The target is a DUF4926 domain-containing protein from Bacteroidota.

Target sequence: MEALRVHDPMGLTAPLPEYNLRRGEIGVIVDIGPENQYLVEFVGKNGIPYAMPTIHINNLMKVFLQADLL

Starting antibody Fv, numbered sequentially along each chain: VH: EVQLVESGGGLVQPDGSLRLSCAVSGYSIRSGGVWNWIRQTPGKGLEWVASVSSLGYTYYNPSVKGRITISRDGSKNTFYLQMNSLRAEDTAVYYCAKRNFESGGLGGLVWGQGTLVTVSS VL: DIQLTQSPSSLSASVGDRVTITCRASKSLSSYSRNYLNWYQQKPGRAPKLLIYAASNLQSGVPSRFSGSGSGTHFTLTISSLQPEDFATYYCQQSLSLSLTFGQGTKVEIK

Computed backbone of the complex, before any changes:
Amino acid sequence: MEALRVHDPMGLTAPLPEYNLRRGEIGVIVDIGPENQYLVEFVGKNGIPYAMPTIHINNLMKVFLQADLL
Amino acid sequence: EVQLVESGGGLVQPDGSLRLSCAVSGYSIRSGGVWNWIRQTPGKGLEWVASVSSLGYTYYNPSVKGRITISRDGSKNTFYLQMNSLRAEDTAVYYCAKRNFESGGLGGLVWGQGTLVTVSS
Amino acid sequence: DIQLTQSPSSLSASVGDRVTITCRASKSLSSYSRNYLNWYQQKPGRAPKLLIYAASNLQSGVPSRFSGSGSGTHFTLTISSLQPEDFATYYCQQSLSLSLTFGQGTKVEIK
């Protein structure tokens, strides 16, 4: 498993009902904590952030948005 | 270790403007983190003002929306609070703070020393 | 906004006393057994200092007489044997929402 980095895009593998986030929602790591904890920012289509939970790596998967988009 | 130092406080007239600075050392504001301004008054206690993430998204307390802007300059490792149309109720000690996992886990804050803003009538 | 209410607003106690401060949230601060509630100590003229994070974890360098407990909407900070240097105001703070909020504070005075 490759090391996760700040600004990596991540997908939820489990819901976070208290944030109205579903399995498969995509956010971006904005900080890395101890014990495999990540601060993940979820931003709406309008560019407005709507949630920033702390998520354990077991509930995240690294996503690849598009290799040739850059 | 992360250290934060506020500057730019002082006396300002009502309806005036002031820019506060938070100089960060020991951590690059480009590399991560969520950067905050929090103010303190005897009447309202501790009140969150604004935040900016390492991605550059900004968040504001509704009570200051439209009058206050948070920004950052990664080249100077500094973030700012621009305050316009200042009112007496904006008189407070202003702290900058990082939402930090290294010392505080799930959203604990690392604080600067604070800078006093006085809006005189 | 998530409102935090501390009890009591102030107290006086003697050195050696056990002190308990409560924080009640208008909404649950729990997510998967994690609690988004922190405690700070603030002495006059100083910035707040983190004591307890995630409801019950003691911050490095904080004396073991400080402890935290609780979940959901009810949290406590306990000082097991009050010392003269514990004269301060104590704040709870939540980080569940984007809009961070703090309790109104509890002033602890030493008799």
């Amino acid at each position: 498993m490759e090391a996760l980095r700040v600004h990596d895009p991540m997908g939820l593998t489990a819901p976070l009902p208290e944030y109205n986030l579903r399995r498969g929602e995509i956010g971006v790591i904005v900080d890395i904590g101890p014990e495999n904890q990540y601060l993940v920012e979820f931003v709406g289509k309008n560019g407005i952030p709507y949630a920033m939970p702390t998520i354990h790596i077991n509930n995240l998967m690294k996503v690849f948005l598009q290799a040739d988009l850059l | 270790e992360v250290q934060l130092v506020e500057s730019g406080g002082g006396l300002v007239q009502p309806d005036g403007s002031l820019r506060l600075s938070c100089a960060v050392s020991g951590y690059s504001i480009r590399s991560g983190g969520v950067w905050n301004w929090i103010r303190q008054t005897p009447g309202k206690g501790l009140e969150w003002v604004a935040s900016v993430s390492s991605l550059g998204y900004t968040y504001y307390n509704p009570s200051v929306k439209g009058r206050i802007t948070i920004s950052r300059d990664g080249s100077k490792n500094t973030f700012y609070l621009q305050m316009n149309s200042l009112r007496a109720e904006d008189t407070a000690v202003y702290y900058c703070a990082k939402r930090n996992f290294e010392s505080g886990g799930l959203g604990g804050l690392v604080w600067g020393q604070g800078t006093l803003v006085t809006v005189s009538s | 906004d998530i409102q935090l209410t501390q009890s009591p607003s102030s107290l006086s106690a003697s050195v050696g006393d056990r002190v308990t401060i409560t924080c009640r949230a208008s909404k649950s601060l729990s997510s998967y057994s994690r609690n988004y509630l922190n405690w700070y100590q603030q002495k006059p003229g100083r910035a707040p200092k983190l004591l307890i994070y995630a409801a019950s974890n003691l911050q490095s360098g904080v004396p073991s007489r400080f402890s935290g407990s609780g979940s959901g909407t009810h949290f406590t900070l306990t000082i097991s044997s009050l010392q003269p240097e514990d004269f301060a105001t104590y704040y709870c703070q939540q980080s569940l929402s984007l809009s961070l909020t703090f309790g109104q504070g509890t002033k602890v005075e030493i008799k």

All structures and effects described here come from computation, not experiment.

The first variant, VH p.Phe101Met, replaces a CDR-H3 ring that lies against target Asp31, Ile32, Gly33, Tyr38, Leu39 and Thr54. Its predicted binding strength is far higher than that of the starting design, and it becomes the baseline. Methionine keeps the contacts with target Asp31 through Gly33 and with Leu39, but gives up Tyr38 and Thr54. A flexible, unbranched hydrophobic chain may fit this patch with less strain than a rigid ring.

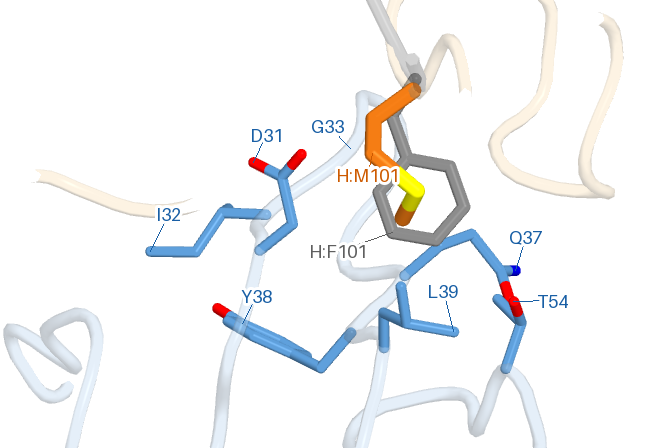
VH p.Phe101Met, with the old side chain in gray, the new one in orange, and target residues including Asp31, Ile32 and Leu39 in blue. Only one of the repeated predictions is pictured each time, with dashes for its possible hydrogen bonds; the description keeps to bonds found in a majority of the models.

VH p.Met101Val alters the same position, where methionine covers target Asp31, Ile32, Gly33 and Leu39. Against the baseline, it sharply lowers predicted affinity, so methionine stays. No reliable bound arrangement emerges. Valine is short and branches next to the backbone, which suggests that the site depends on reach and shape as well as hydrophobicity.

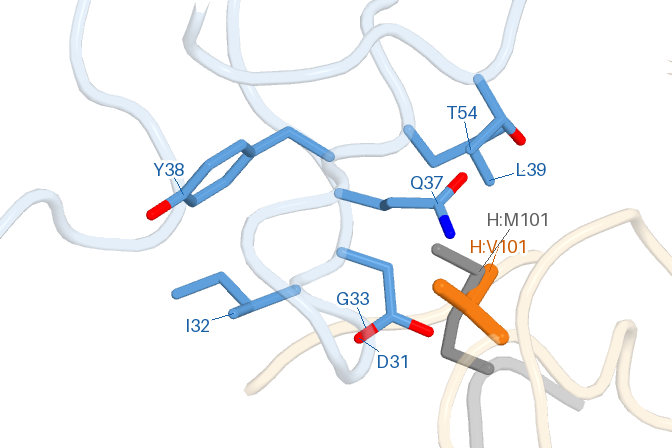
VH p.Met101Val, shown with target Asp31, Ile32, Gly33 and Leu39.

VL p.Tyr32Asp removes a CDR-L1 tyrosine that hydrogen-bonds to the backbone of target Pro15 and rests on Leu16 and Asn59. Relative to the baseline, it is predicted to favor complex formation, and it is carried forward. Aspartate trades those contacts for a hydrogen bond to target Asn59. A small polar group may suit this spot better than a bulky ring.

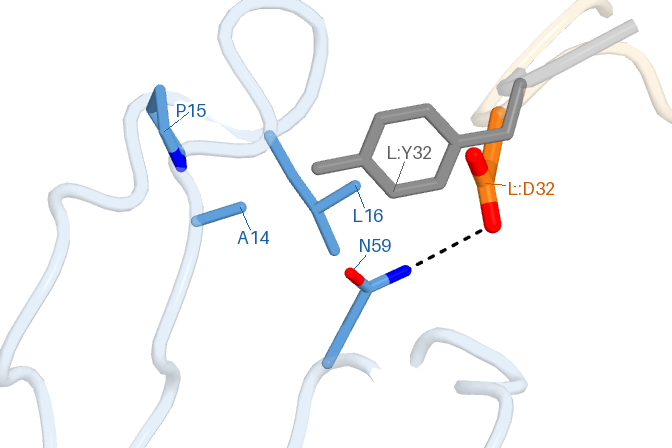
VL p.Tyr32Asp, shown with target Ala14, Pro15, Leu16 and Asn59.

VH p.Leu55Ala shortens a CDR-H2 leucine that sits against target His7, Val28 and Val30. If tested, it is expected to come out level with the baseline, and it is not kept. Alanine loses the packing but forms a backbone hydrogen bond to target His7, while VH Tyr59 loses its bond to target Glu41. The leucine's contacts seem either modest in value or readily offset.

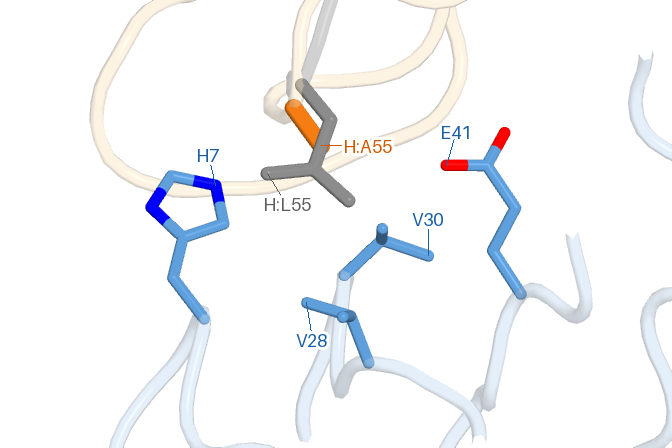
VH p.Leu55Ala, shown with target His7, Val28, Val30 and Glu41.

The next variant is VH p.Tyr59Ser + VL p.Leu96Phe + VL p.Leu98Gln. VH Tyr59 hydrogen-bonds to target Glu41 and contacts Pro49 and Met52, VL Leu96 meets target Tyr19 through packing and a backbone hydrogen bond, and VL Leu98 spans target Pro49 through Met52. Computed binding strength seems level with the baseline, which stands. VH Ser59 only grazes target Pro49, VL Gln98 retains target Pro49 and Met52, and VL Phe96 adds target Glu18 to the Tyr19 contacts. Gains and losses may cancel.

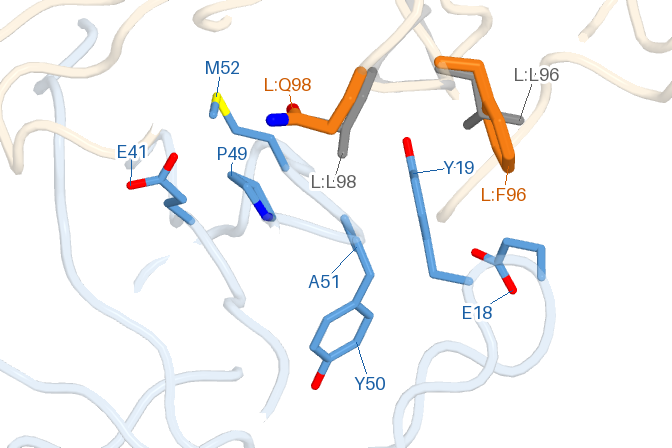
VL p.Leu96Phe + VL p.Leu98Gln, shown with target Glu18, Tyr19 and Pro49 through Met52.

VH p.Ser53Gly removes a CDR-H2 hydroxyl that hydrogen-bonds to target Glu41. It keeps predicted affinity at baseline and is not adopted. Glycine makes only marginal contact with target Glu41, and the bond from VH Tyr59 to that residue also disappears. These hydrogen bonds may yield little net benefit, since water can satisfy the same groups.

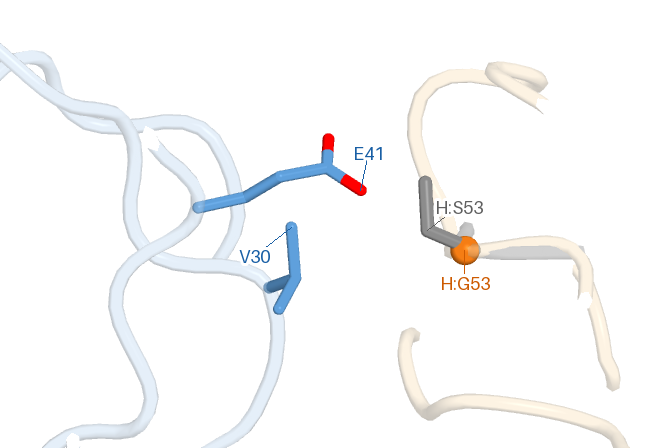
VH p.Ser53Gly, shown with target Val30 and Glu41.

In VH p.Arg30Ser + VL p.Ser31Asp + VL p.Leu98Val, the original arginine skims target His7, the serine hydrogen-bonds to target Glu18, and the leucine covers target Pro49 through Met52. In the model, the set seems to leave complex formation unaffected, and the baseline is retained. VH Ser30 stays peripheral, VL Asp31 puts a negative charge beside target Glu18, and VL Val98 reaches only target Met52. The contacts look poorer and do not explain the tolerance.

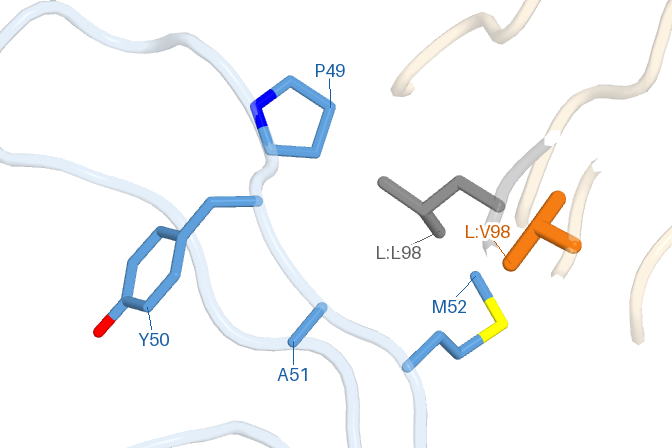
VL p.Leu98Val, shown with target Pro49, Tyr50, Ala51 and Met52.

VH p.Ser31Asn + VL p.Leu96Phe + VL p.Leu100Tyr changes, respectively, a serine that brushes target Val6, the leucine on target Tyr19, and a leucine with no persistent target contact. If tested, the variant is expected to come out ahead of the baseline, and all three substitutions are carried forward. VL Phe96 keeps the backbone hydrogen bond to target Tyr19 and lies against both Glu18 and Tyr19, while the other new residues add no contacts. The broader aromatic surface may help, but the same phenylalanine appears in an earlier neutral combination, and no variant isolates it.

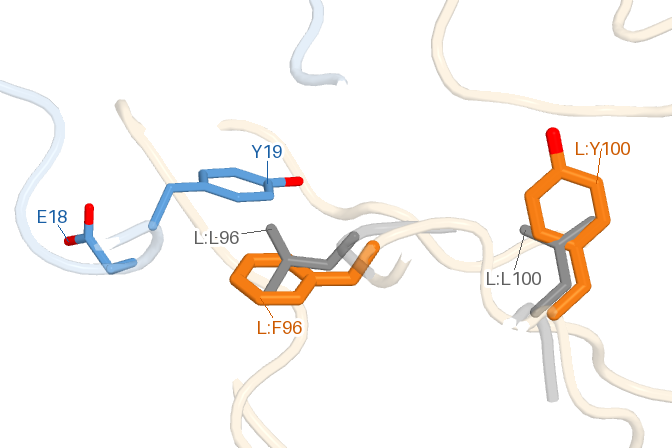
VL p.Leu96Phe + VL p.Leu100Tyr, shown with target Glu18 and Tyr19.

VH p.Gly32His + VH p.Leu106Arg + VL p.Leu98Glu replaces a glycine lightly touching target Val6 and Val30, a leucine on target Thr54, and the leucine over target Pro49 through Met52. Predicted binding strength is far lower than for the baseline, and the set is dropped. The complex cannot be placed with confidence. Crowding in CDR-H1 or the introduction of charges at packing positions could be responsible.

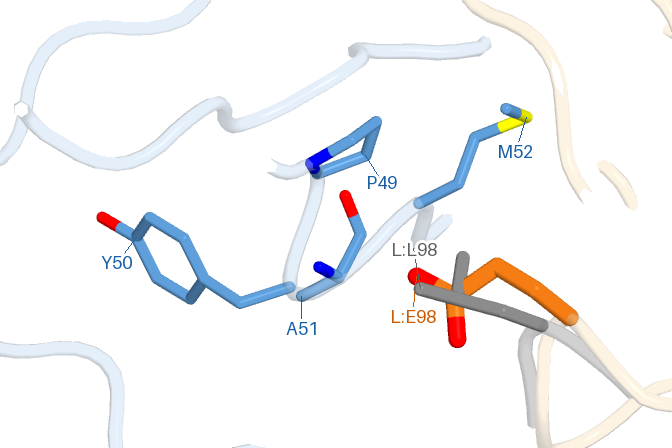
VL p.Leu98Glu laid onto the earlier design's pose, with target Pro49 through Met52.

VL p.Tyr36Trp enlarges a CDR-L1 residue that contacts target Tyr19 and hydrogen-bonds to the Thr54 backbone. It holds modelled affinity at baseline and is not kept. Tryptophan leans on target Thr54 instead, while VH Gly105 and VH Leu106 lose their contacts with that residue and VL Leu98 leaves target Pro49. The larger ring appears to gain packing at its neighbors' expense.

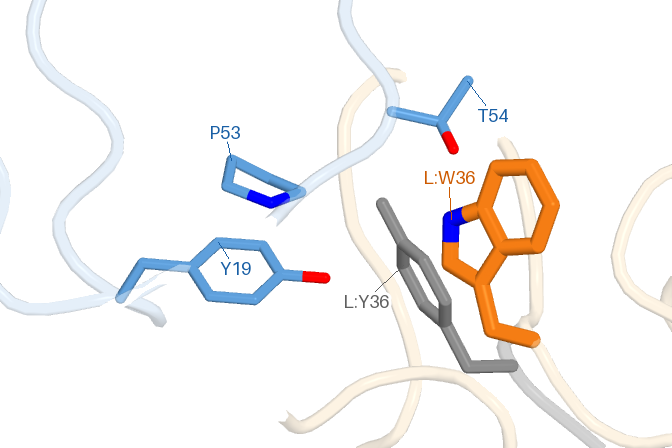
VL p.Tyr36Trp, shown with target Tyr19, Pro53 and Thr54.

VH p.Gly33Lys + VH p.Ser54Thr + VL p.Arg34Ile alters several hydrogen-bonding residues. The glycine pairs backbone to backbone with target Val30, the serine bonds to target His7 and the Val30 backbone, and the arginine bonds to target Gln37 and the Thr54 backbone. Relative to the baseline, the combination is predicted to disfavor complex formation, and it is discarded.

VH Lys33 keeps the backbone bond and forms a salt bridge with target Asp31, but VH Tyr27 and VH Lys98 lose their hydrogen bond and salt bridge to that aspartate. VH Thr54 and VL Ile34 offer only packing, against target Val30 and Thr54 respectively. The net loss of polar pairing is a plausible cause, though it cannot be assigned to one substitution.

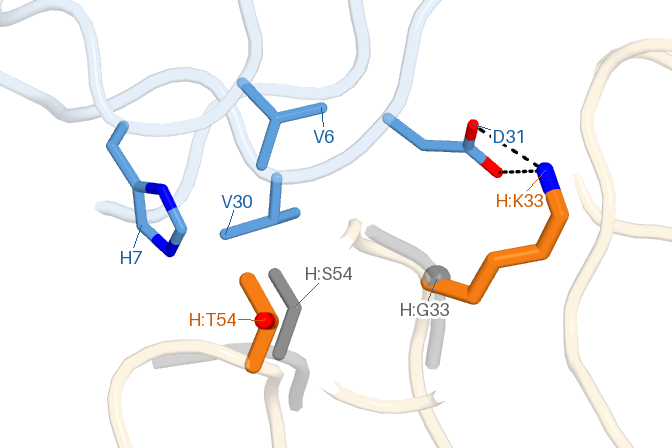
VH p.Gly33Lys + VH p.Ser54Thr, shown with target Val6, His7, Val30 and Asp31.

VH p.Gly32Asn adds a side chain where glycine only skirts target Val6 and Val30. If tested, it is expected to fall far behind the baseline, so glycine remains. Asparagine contacts target Val6 and hydrogen-bonds to Asp31, while VL Tyr36 loses contact with target Tyr19. These changes do not account for so large a drop. The loop may need a backbone conformation that glycine adopts more easily than other residues.

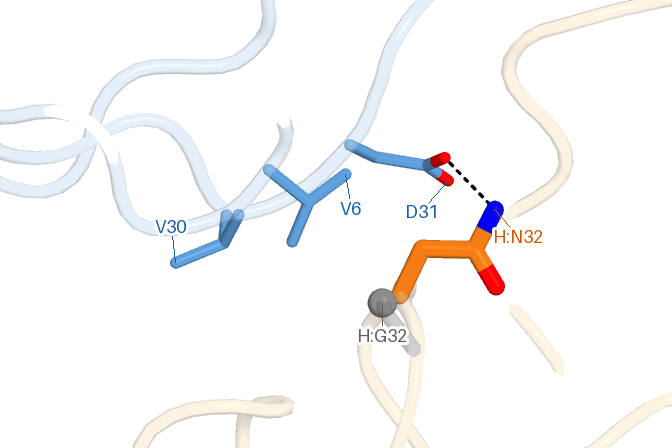
VH p.Gly32Asn, shown with target Val6, Val30 and Asp31.

VH p.Leu55Ser puts a small polar residue in place of the leucine on target His7, Val28 and Val30. Computed binding strength seems level with the baseline, which is unchanged. Serine hydrogen-bonds to target Glu41, and VH Ser54 gains a backbone bond to target His7. As with alanine, new polar contacts may make up for the lost packing.

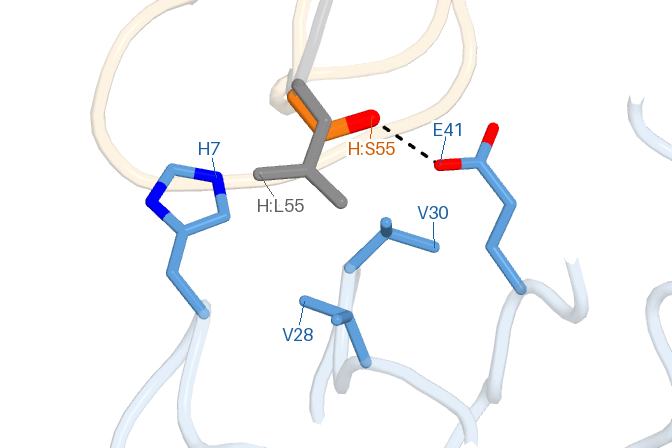
VH p.Leu55Ser, shown with target His7, Val28, Val30 and Glu41.

VH p.Gly33His replaces the glycine whose backbone pairs with that of target Val30. Against the baseline, it greatly lowers predicted affinity and is rejected. Modelling yields no dependable complex. A ring here may obstruct the close approach of the two backbones, which the more flexible lysine preserves in the earlier, also unfavorable, combination.

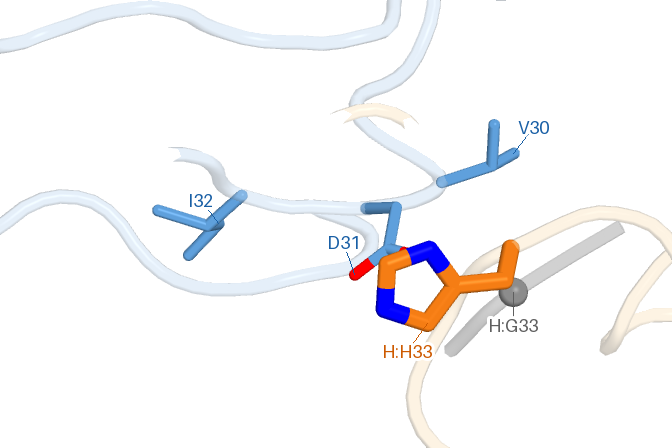
VH p.Gly33His laid onto the earlier design's pose, with target Val30, Asp31 and Ile32.

In VH p.Tyr59Trp + VL p.Ser31Thr + VL p.Tyr36Ile, the outgoing VH tyrosine engages target Glu41, Pro49 and Met52, the serine engages target Glu18 and Tyr19, and the VL tyrosine links target Tyr19 and Thr54. The set is predicted to leave complex formation unaffected and is not carried forward. VH Trp59 keeps the packing without the hydrogen bond, VL Thr31 reproduces the serine's contacts, and VL Ile36 has no lasting contact. Elsewhere, hydrogen bonds to target Asp31 and Val30 are lost, perhaps offset by new packing of VH Tyr57 on target Gly47 and VH Leu106 on target Gln37.

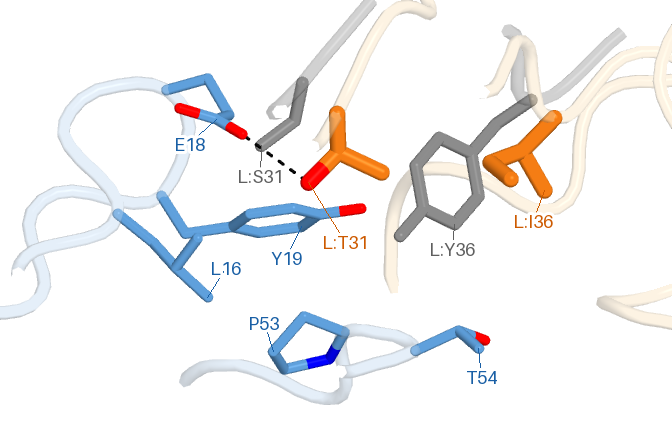
VL p.Ser31Thr + VL p.Tyr36Ile, shown with target Glu18, Tyr19 and Thr54.

VH p.Gly32Met + VH p.Ser54Asp + VH p.Leu106Arg replaces the glycine near target Val6 and Val30, the serine bonded to target His7 and Val30, and the leucine on target Thr54. If tested, it is expected to finish far behind the baseline, which stands. No trustworthy bound structure is obtained. Loss of VH Gly32 could suffice, given the asparagine result, so the effects of the new charges remain unresolved.

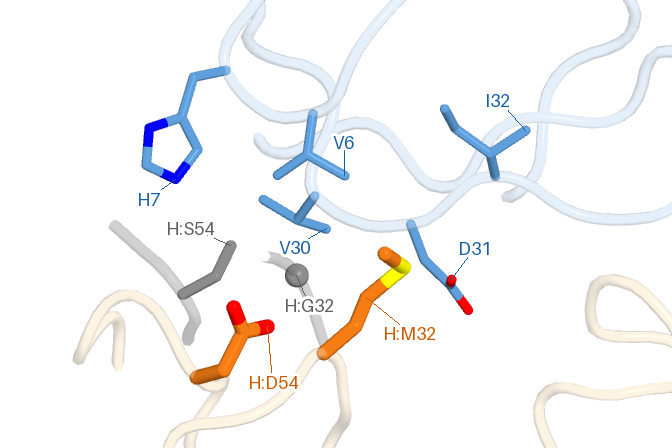
VH p.Gly32Met + VH p.Ser54Asp, shown with target Val6, His7, Val30 and Asp31.

VH p.Asn31Asp introduces a charge at a position in faint contact with target Val6. Predicted binding strength seems level with the baseline, and asparagine stays. Aspartate makes the same glancing contact, suggesting that this side chain contributes little directly to the interface.

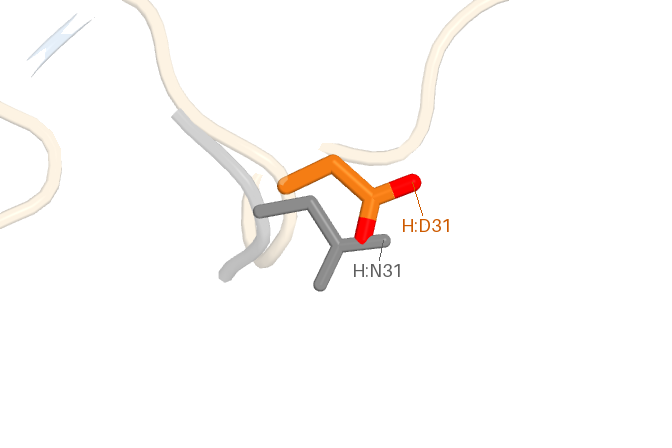
VH p.Asn31Asp, with no target residue close enough to be drawn.

VL p.Arg34Tyr replaces the arginine that hydrogen-bonds to target Gln37 and the Thr54 backbone. It keeps computed affinity at baseline and is not adopted. Tyrosine still bonds to target Gln37 and lies against Gln37 and Thr54. VL Asp32 gains contact with target Leu16, while VH Met101 loses target Ile32. Ring packing may compensate for the missing backbone bond.

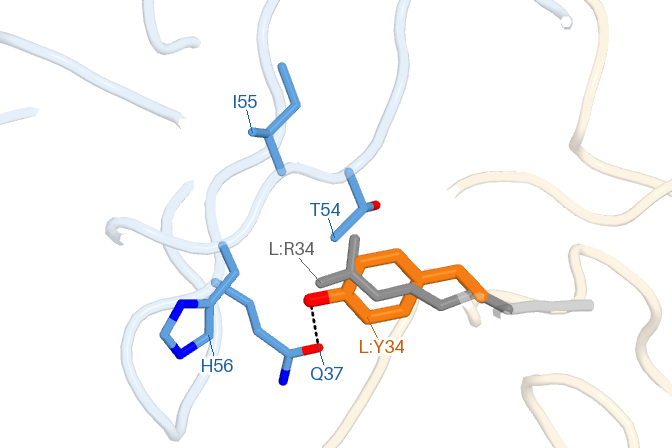
VL p.Arg34Tyr, shown with target Gln37, Thr54, Ile55 and His56.

The best design overall is VH p.Ser31Asn + VH p.Phe101Met + VL p.Tyr32Asp + VL p.Leu96Phe + VL p.Leu100Tyr. Its interface is modelled with confidence, and its predicted binding is far better than that of the starting design.

Final sequence: VH: EVQLVESGGGLVQPDGSLRLSCAVSGYSIRNGGVWNWIRQTPGKGLEWVASVSSLGYTYYNPSVKGRITISRDGSKNTFYLQMNSLRAEDTAVYYCAKRNMESGGLGGLVWGQGTLVTVSS VL: DIQLTQSPSSLSASVGDRVTITCRASKSLSSDSRNYLNWYQQKPGRAPKLLIYAASNLQSGVPSRFSGSGSGTHFTLTISSLQPEDFATYYCQQSFSLSYTFGQGTKVEIK

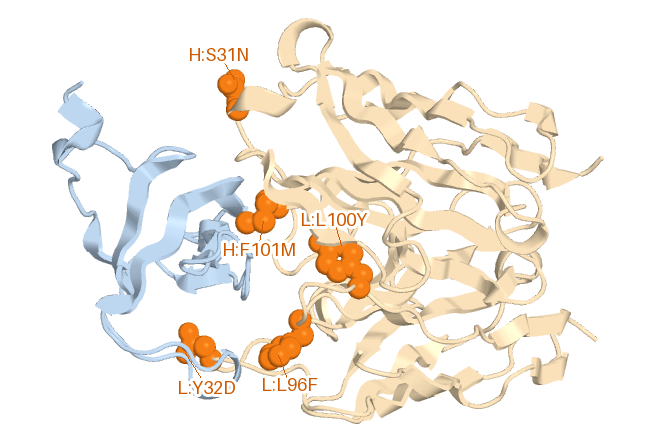
The whole final complex, with the target in pale blue, the binder in pale orange, and side chains that differ from the start as orange spheres.

The predictions most clearly favor a flexible hydrophobic side chain at VH 101, against target Ile32 and Leu39, where methionine far outperforms both phenylalanine and valine. They also favor glycine at VH 32 and VH 33, where CDR-H1 meets the backbone of target Val30. Around that contact, the best model has VH Tyr27 and VH Lys98 paired with target Asp31 and VH Ser54 bonded to target His7, although none of these is varied alone. In VL, the predictions prefer aspartate to tyrosine at position 32 and accept either arginine or tyrosine at 34 as a partner for target Gln37. VL Phe96, over target Glu18 and Tyr19, is supported only together with VH Asn31 and VL Tyr100.

The models leave more freedom at VH 31, 53 and 55 and at VL 36, and, within combinations, at VH 30 and 59 and VL 31 and 98. They argue against adding side chains at VH 32 or 33, against a short branched residue at VH 101 and, less certainly, against stripping several hydrogen bonds at once or placing charges at VH 106 and VL 98. On this target, predicted binding appears to follow side-chain fit and room for the backbone more than the sheer extent of contact.